The binder covers a patch of short strands and adjoining loops on a DUF6894 domain-containing protein from Hyphomicrobiales. The strands offer phenylalanine, histidine, threonine and cysteine side chains, while the loops are rich in charged residues. The binder is an antibody Fv. All structures and verdicts on binding here come from computation, and none from experiment.

Target sequence: MARYFFHVMNGKADIDEDGIECADLDAVREEAIRSAGQMLSTGRQSWNGEAWRMTVCDEERTVVFSVNFSVDRHGL

Starting design: VH: EVQLLESGGRLVQPGGSLTLSCAASGFTFSDYEISWLRQAPGKGLEWVSGISKRGKNTYYAASVKGRFTISRDNSKNTLYLQMNSLTADDTAVYYCAKLLISLDDPDDKAYWGQGTLVTVSS VL: DIQMTQSPSTLSASVGDRVNITCRASQSVEDFLAWYQQKPGKAPKFLMYKVSTLQTGVPSRFSGSGSGTEFTLTISSLQPDDFATYYCQHYKFGPYTFGQGTKVEIK

Co-folded model of the target and the binder:
């Protein structure tokens, strides 16, 4: 078990100071994808070329996983 | 005007201890991570330690981990660095700084103090 | 830790010269790279961030380029005020690290 921090950048930084204890890196990936999906499905955002990013760090602030989401418009 | 003002640097003997302080003004101190950096005489800049905006998380360079402790008091707008087991390699000007982070805050700016000199010598 | 390496360590130039300083990261820092200027006895002065975005008040003769692992600071026409030591710094998550510095000296 180790603690991981799930930071979000969506126009403004949202720093996770609490973190979540996870058993292993598979649990980290599952939590990252689950929480990103929940935030994206329940939020209202402007998707005019902006990116949404979750950056997951360990206790030493080493990046171990990232989720990137963006919307590209094509055509008229 | 943003100001970061370090104090507490002095001459100490090897193995000694010292606490540095940094007084912040001109910005909302409790909104930001703050760092200590240092520069040994004639050498480049080295990041030493950082602390999250509410103080829940602390970060250290490998060279100081276990010997230095960063803390903050947001009610006093003050950052601290407790330094223990000092050696000649710790001789440097120490800076308090607000650095950028990789989360693309569009209003990000970096601010530095003037520095305080720590000398570790017999 | 991500290691930052600058070249050259020292650069001799004349007023009016075009100056290029290179910064290389041991692994990708994406575009999370800043440049600082430092004169003797002074704290570092923040020049630019996000590779190429100038801090307010920095002259337009300064520019930056690059991405990932290789970055360049350019001074298009060196002025007397530009003789200083320049540092790159990454600010991707993890320990923040600086290049060892490039001293720009008068020729």
């Amino acid at each position: 078990m180790a603690r991981y921090f799930f930071h979000v950048m969506n126009g403004k930084a949202d720093i996770d100071e609490d973190g979540i204890e996870c058993a292993d890196l598979d649990a980290v990936r599952e939590e990252a994808i689950r929480s990103a999906g929940q935030m994206l499905s329940t939020g209202r955002q402007s998707w005019n070329g902006e990116a949404w990013r979750m950056t997951v760090c360990d206790e030493e602030r080493t990046v171990v996983f990232s989720v990137n989401f963006s919307v590209d418009r094509h055509g008229l | 005007e943003v100001q970061l003002l370090e104090s507490g640097g002095r001459l100490v003997q090897p193995g000694g201890s010292l606490t540095l302080s940094c007084a912040a003004s001109g910005f909302t101190f409790s909104d930001y991570e703050i760092s200590w950096l240092r520069q040994a005489p004639g050498k480049g800049l080295e990041w030493v330690s950082g602390i999250s905006k509410r103080g829940k998380n602390t970060y250290y360079a490998a060279s100081v981990k276990g010997r230095f402790t960063i803390s903050r008091d947001n009610s006093k707008n003050t950052l601290y660095l407790q330094m223990n087991s000092l050696t000649a390699d710790d001789t440097a000007v120490y800076y308090c700084a607000k650095l950028l982070i990789s989360l693309d805050d569009p209003d990000d700016k970096a601010y530095w103090g003037q520095g305080t000199l720590v000398t570790v010598s017999s | 830790d991500i290691q930052m390496t600058q070249s050259p360590s020292t650069l001799s130039a004349s007023v009016g010269d075009r100056v290029n300083i290179t910064c290389r990261a041991s692994q990708s820092v994406e575009d999370f790279l800043a440049w600082y200027q430092q004169k003797p006895g002074k704290a570092p002065k923040f020049l630019m961030y996000k590779v190429s975005t100038l801090q307010t008040g920095v002259p337009s003769r300064f520019s930056g380029s690059g991405s990932g692992t290789e970055f360049t600071l350019t001074i298009s026409s060196l002025q007397p005020d530009d003789f200083a030591t320049y540092y790159c710094q990454h600010y991707k998550f993890g320990p923040y690290t600086f290049g060892q510095g490039t001293k720009v000296e008068i020729k």

Binder residues carry H: for the heavy chain or L: for the light chain, and target residues have no prefix. Numbering runs sequentially along each chain, without an antibody scheme.

In the starting design, which is the first baseline, CDR-H2 gathers around Glu17 and Asp18. H:Leu103 of CDR-H3 lies against His7, Met9, Ala13 and Ile15, and L:Phe93 of CDR-L3 covers the neighboring surface. Salt bridges join H:Glu33 to Arg61, H:Lys65 to Glu60, and L:Glu30 to Arg53.

H:Lys56Tyr, in CDR-H2, is disfavored by the calculation. The lysine rests against Glu17 and pairs with Asp18, whereas the variant cannot be placed reliably on the target. Removing a positive charge beside this acidic loop is a plausible cause.

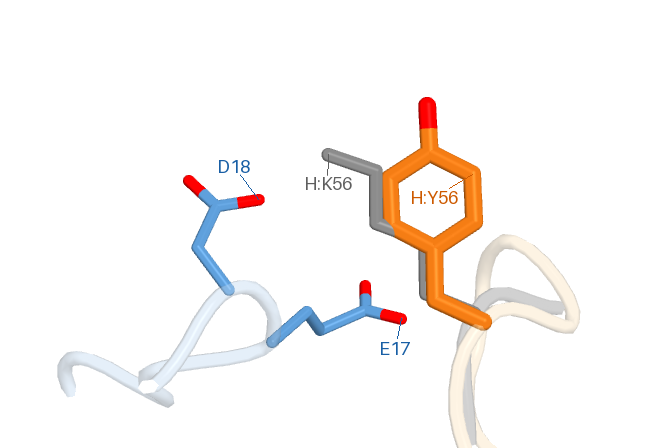
H:Lys56Tyr is shown beside Glu17 and Asp18, with the old side chain gray, the new one orange and target residues blue. Only one of the repeated predictions is pictured each time, with dashes for its possible hydrogen bonds; the description keeps to bonds found in a majority of the models.

H:Tyr59Leu, also in CDR-H2, leaves the prediction about level and is not kept. Leucine preserves the tyrosine's contact with Arg61 and adds Glu60, while H:Asn57 loses Phe5 and H:Leu103 loses Ala13. An aliphatic side chain apparently can stand in for the ring.

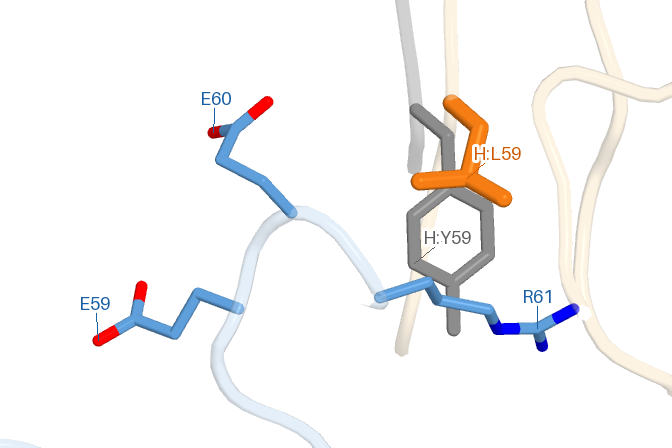
H:Tyr59Leu is shown with Glu59, Glu60 and Arg61.

H:Ser52Asp makes little predicted difference, so the baseline stands. This CDR-H2 serine hydrogen-bonds to Glu17; aspartate stays in contact but brings like charges together. A new hydrogen bond from H:Tyr59 to Arg61 may offset the repulsion.

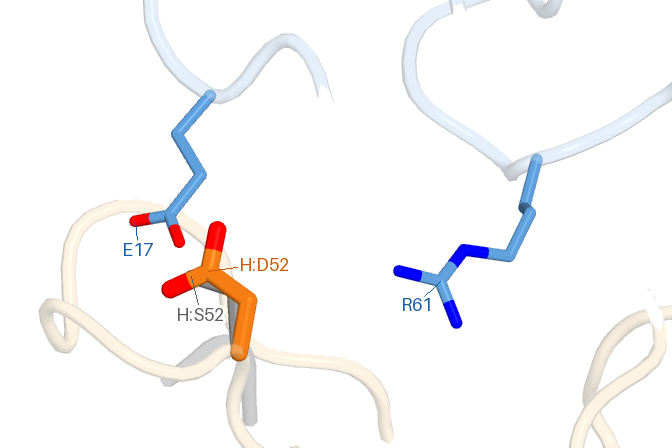
H:Ser52Asp appears with Glu17 and Arg61.

Combining H:Asp104Trp in CDR-H3 with L:Gly94Arg in CDR-L3 gives a large predicted loss. The original residues only graze Met9 and Arg61, respectively, and the variant has no dependable modelled complex. Either bulky replacement could crowd the interface, but their effects cannot be separated.

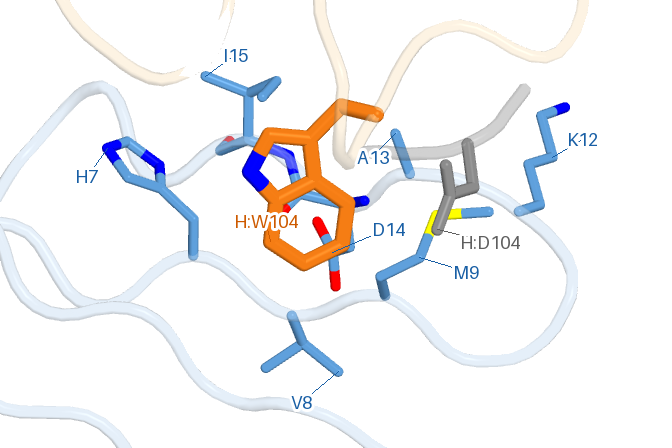
H:Asp104Trp is laid onto the baseline pose near Met9, Lys12, Ala13 and Ile15.

With H:Lys56Arg and H:Asn57Thr, the antibody is less likely to bind, by the model. In the baseline, the lysine pairs with Asp18, and the asparagine touches Phe5 and hydrogen-bonds to the Glu17 backbone. The variant's placement is uncertain. Since charge is preserved, side-chain shape or reach probably matters at one or both positions.

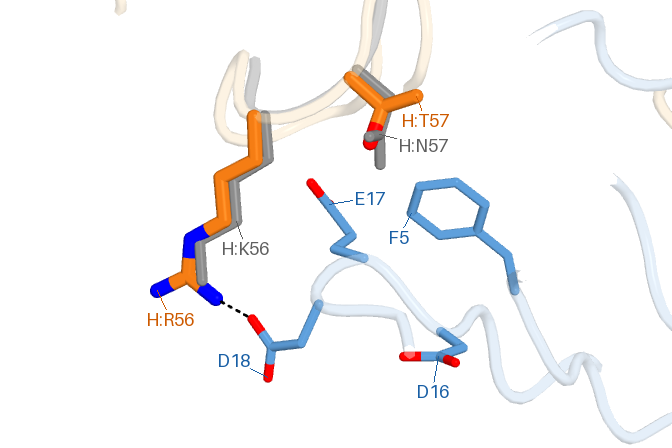
H:Lys56Arg and H:Asn57Thr are shown with Phe5, Asp16, Glu17 and Asp18.

H:Tyr59Gly brings a predicted loss. Glycine removes the side chain that lies against Arg61, and no convincing arrangement emerges. Given that leucine is tolerated, the position seems to need some bulk, though added backbone flexibility could also contribute.

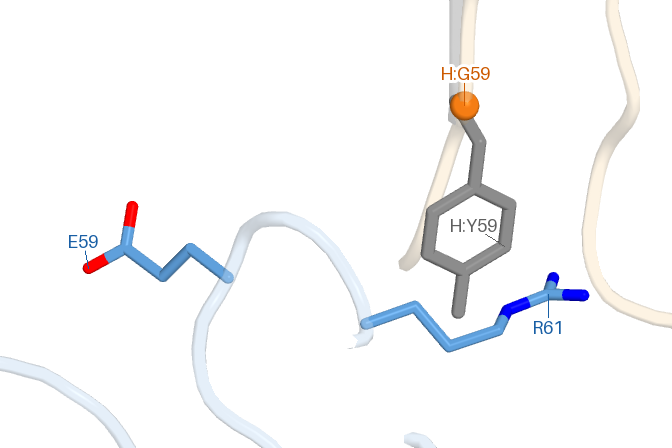
H:Tyr59Gly is overlaid on the baseline pose beside Glu59 and Arg61.

The calculation disfavors H:Lys53Leu together with H:Tyr59Gly. These CDR-H2 positions originally contact Glu17 and Arg61, respectively, and the variant's own contacts cannot be assigned with confidence. The glycine is already unfavorable alone, so this says little about the leucine.

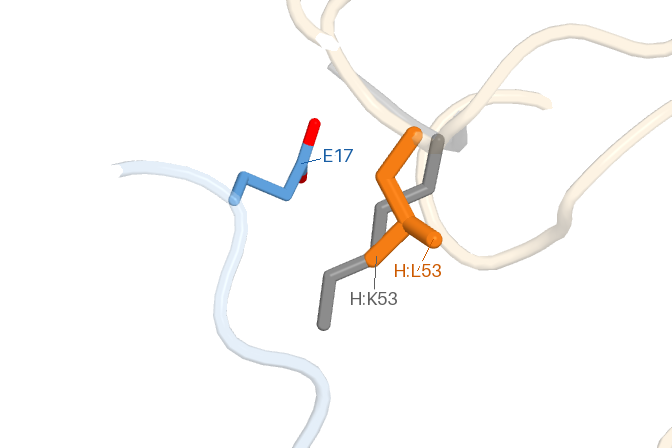
H:Lys53Leu is laid onto the baseline pose next to Glu17.

L:Phe93Glu yields a predicted gain and becomes the baseline. The phenylalanine lies across His7, Thr55, Cys57, Arg61 and Val63; glutamate instead touches Thr62 and hydrogen-bonds to the Val63 backbone. H:Leu103 trades Met9, Ala13 and Ile15 for Thr55 and Arg61, and H:Tyr59 gains a hydrogen bond to Arg61. A carboxylate is a good partner for a backbone NH, and removing the ring may also let CDR-H3 settle onto the strands.

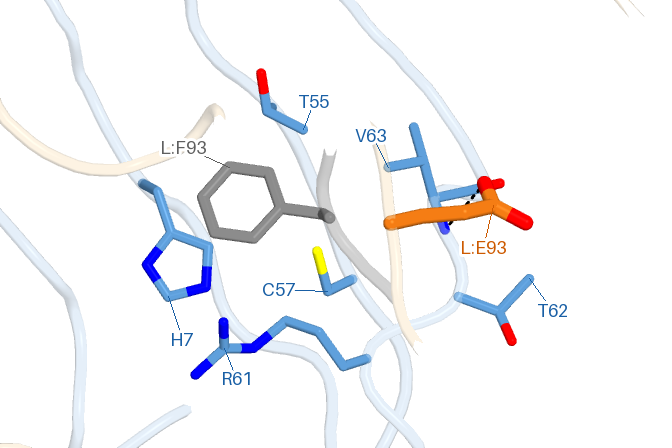
L:Phe93Glu is shown among His7, Thr55, Cys57, Arg61, Thr62 and Val63.

H:Asp105Glu, in CDR-H3, is disfavored relative to this new baseline. Aspartate hydrogen-bonds to the Ala13 backbone, whereas glutamate simply leans on Lys12. Arg61 also loses its hydrogen bond with H:Tyr59 and its contact with H:Leu103, despite some new packing elsewhere. One extra methylene probably puts the carboxylate out of position.

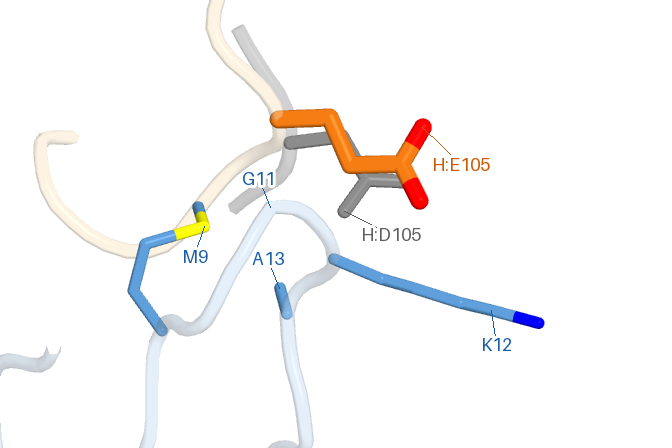
H:Asp105Glu appears with Met9, Gly11, Lys12 and Ala13.

L:Gly94Trp makes binding far less likely, by the model. In the current baseline, the glycine forms a main-chain hydrogen bond with the Arg61 backbone; with tryptophan, no reliable complex is found. Such a close approach of two backbones may leave no room for an indole ring.

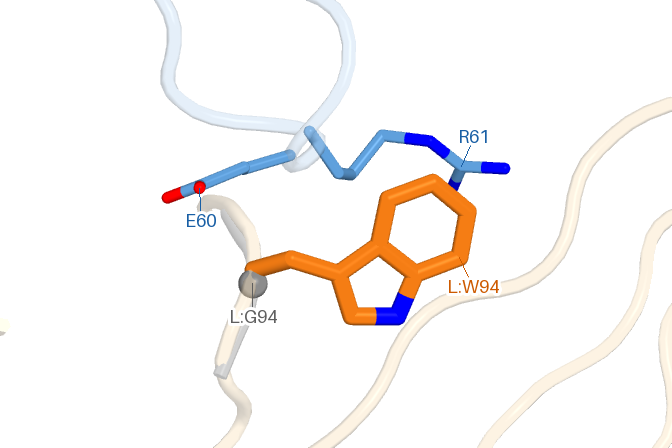
L:Gly94Trp is overlaid on the baseline pose beside Glu60 and Arg61.

A large predicted loss follows from H:Arg54Asn with H:Tyr59Asn. The arginine holds Glu17 through a salt bridge and a backbone hydrogen bond, while the tyrosine lies against Glu60 and hydrogen-bonds to Arg61. The variant has no well-defined placement. Short, neutral asparagines may fail to reach these partners, but neither substitution can be blamed individually.

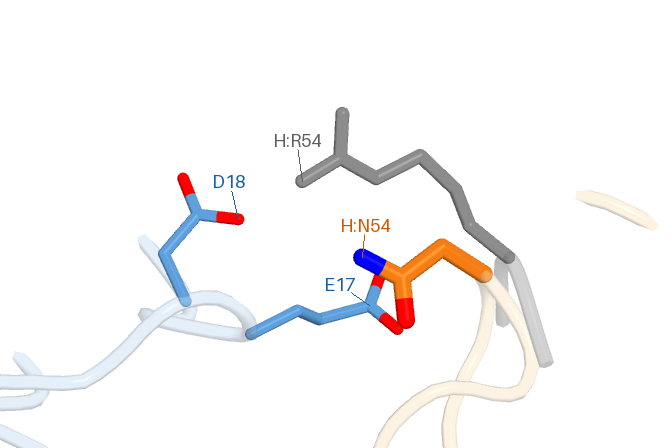
H:Arg54Asn is laid onto the baseline pose near Glu17 and Asp18.

H:Tyr59Glu is strongly disfavored by the calculation. The ring that meets Glu60 and Arg61 is gone, and the model cannot settle on a complex. Glutamate might seem a natural partner for Arg61, but Glu59 and Glu60 lie close by, so repulsion may compound the loss of packing.

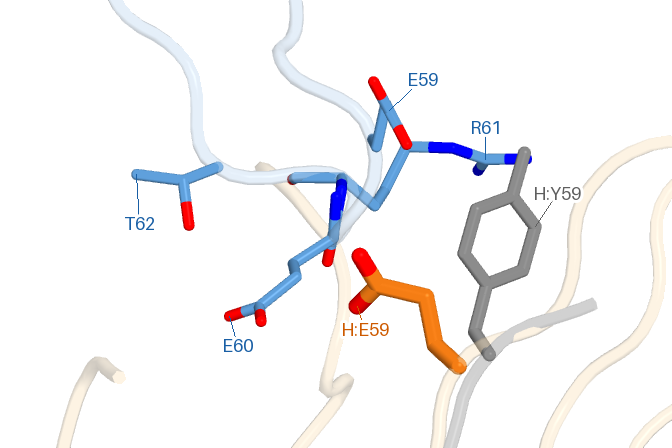
H:Tyr59Glu is overlaid on the baseline pose with Glu59, Glu60, Arg61 and Thr62.

H:Asp104Arg produces a predicted loss. Aspartate only brushes Met9, Ala13 and Ile15, and arginine makes fuller contact with Ile15. However, H:Leu103 leaves Arg61 and H:Asp105 loses its bond to the Ala13 backbone. The disturbance to neighbors seems to outweigh the local contact.

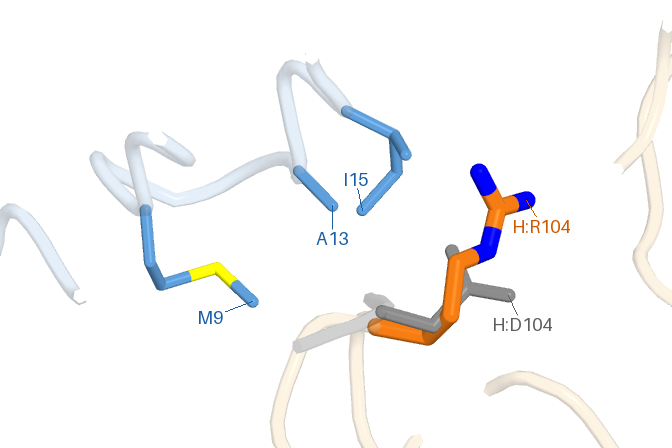
H:Asp104Arg is shown with Met9, Ala13 and Ile15.

The variant carrying H:Asp105Phe and L:Glu93Ile is much less likely to bind, by the model. Phenylalanine meets Met9 and Gly11, and isoleucine meets Arg61, but the hydrogen bonds to the Ala13 and Val63 backbones disappear. So do those from H:Tyr59 and L:Gly94 to Arg61. Nonpolar contact appears a poor exchange for this polar network, although each substitution's share is unknown.

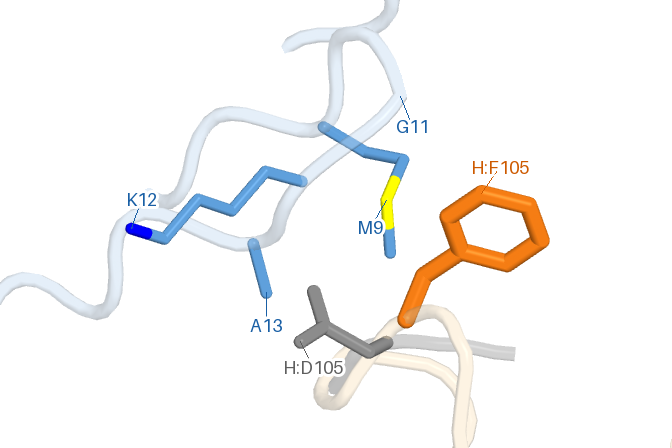
H:Asp105Phe appears with Met9, Gly11, Lys12 and Ala13.

H:Ser52Val is favored by the calculation and joins L:Phe93Glu in the baseline. Valine stays against Glu17 but gives up the serine's hydrogen bond, so the contacts do not explain the gain. Its branched side chain may fill the space better or steady CDR-H2.

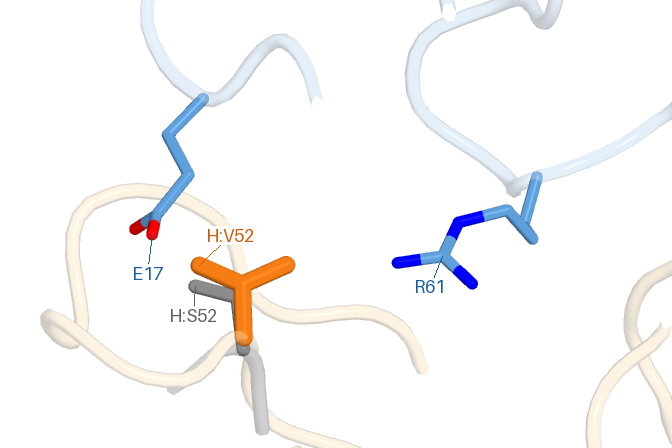
H:Ser52Val is shown with Glu17 and Arg61.

H:Lys53Asn leads to a large predicted loss. Lysine hardly reaches Glu17, while asparagine contacts Ile15, accompanied by a salt bridge from H:Asp31 to Lys12 and a hydrogen bond from the H:Gly55 backbone to Glu17. Across the site, H:Tyr59 loses its Glu60 contact and Arg61 hydrogen bond, and H:Lys65 parts from Glu60. This suggests that the binder shifts away from a loop that matters more than the new contacts.

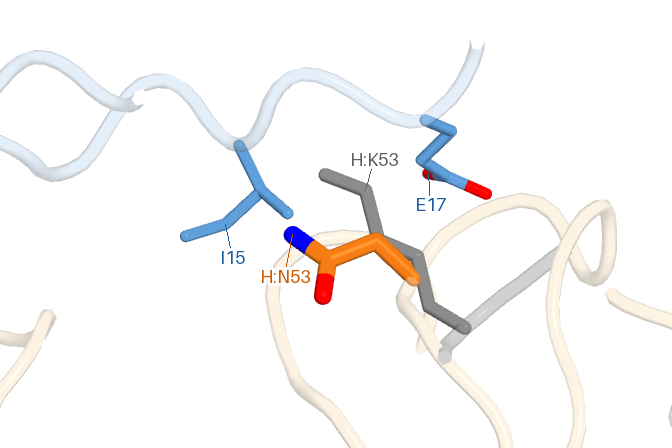
H:Lys53Asn appears beside Ile15 and Glu17.

H:Leu103Phe with L:Pro95Gln gives a predicted gain, and both are carried forward. Phenylalanine keeps the leucine's contacts with His7, Thr55, Cys57 and Arg61 and extends to Ile15. In CDR-L3, glutamine hydrogen-bonds to the Glu60 backbone, where proline has no consistent contact. H:Asp104 now rests on Ile15 and H:Asp105 pairs with Lys12, while H:Lys56 leaves Glu17 and L:Tyr96 loses its hydrogen bond to Arg61. The broader ring, the new polar link or both could be responsible.

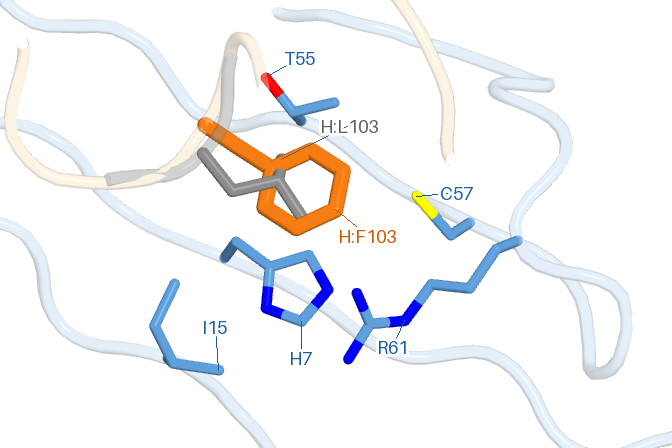
H:Leu103Phe is shown among His7, Ile15, Thr55, Cys57 and Arg61.

The best design overall carries H:Ser52Val, H:Leu103Phe, L:Phe93Glu and L:Pro95Gln. By the model, it is far more likely to bind than the starting design, and its interface is predicted with confidence.

Final design: VH: EVQLLESGGRLVQPGGSLTLSCAASGFTFSDYEISWLRQAPGKGLEWVSGIVKRGKNTYYAASVKGRFTISRDNSKNTLYLQMNSLTADDTAVYYCAKLLISFDDPDDKAYWGQGTLVTVSS VL: DIQMTQSPSTLSASVGDRVNITCRASQSVEDFLAWYQQKPGKAPKFLMYKVSTLQTGVPSRFSGSGSGTEFTLTISSLQPDDFATYYCQHYKEGQYTFGQGTKVEIK

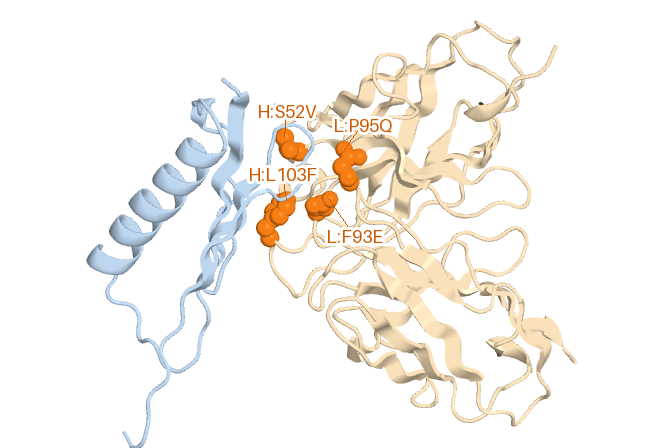
The final complex is shown with the target pale blue, the binder pale orange and side chains that differ from the start as orange spheres.

Against this target, the predictions favor a hydrophobic center surrounded by well-placed polar contacts. The center is H:Phe103, spanning His7, Ile15, Thr55, Cys57 and Arg61. CDR-L3 follows the target backbone from Glu60 to Val63, using a hydrogen-bond acceptor at L:Glu93, a minimal residue at L:Gly94 and a polar one at L:Gln95, though the glutamine and H:Phe103 are supported only as a pair. The same target loop is held by a bulky, uncharged side chain at H:Tyr59 and by the complementary charges of H:Glu33 and H:Lys65.

Near Glu17 and Asp18, the predictions favor a compact H:Val52 and retention of H:Lys53 and H:Lys56; the case for H:Arg54 and H:Asn57 rests on their contacts and on paired substitutions. The short carboxylate of H:Asp105 suits Lys12 and the Ala13 backbone. The calculations argue against glycine or glutamate in place of H:Tyr59, large side chains in place of L:Gly94 or H:Asp104, and substitutions that add local contact while loosening the modelled hold on Glu60 and Arg61.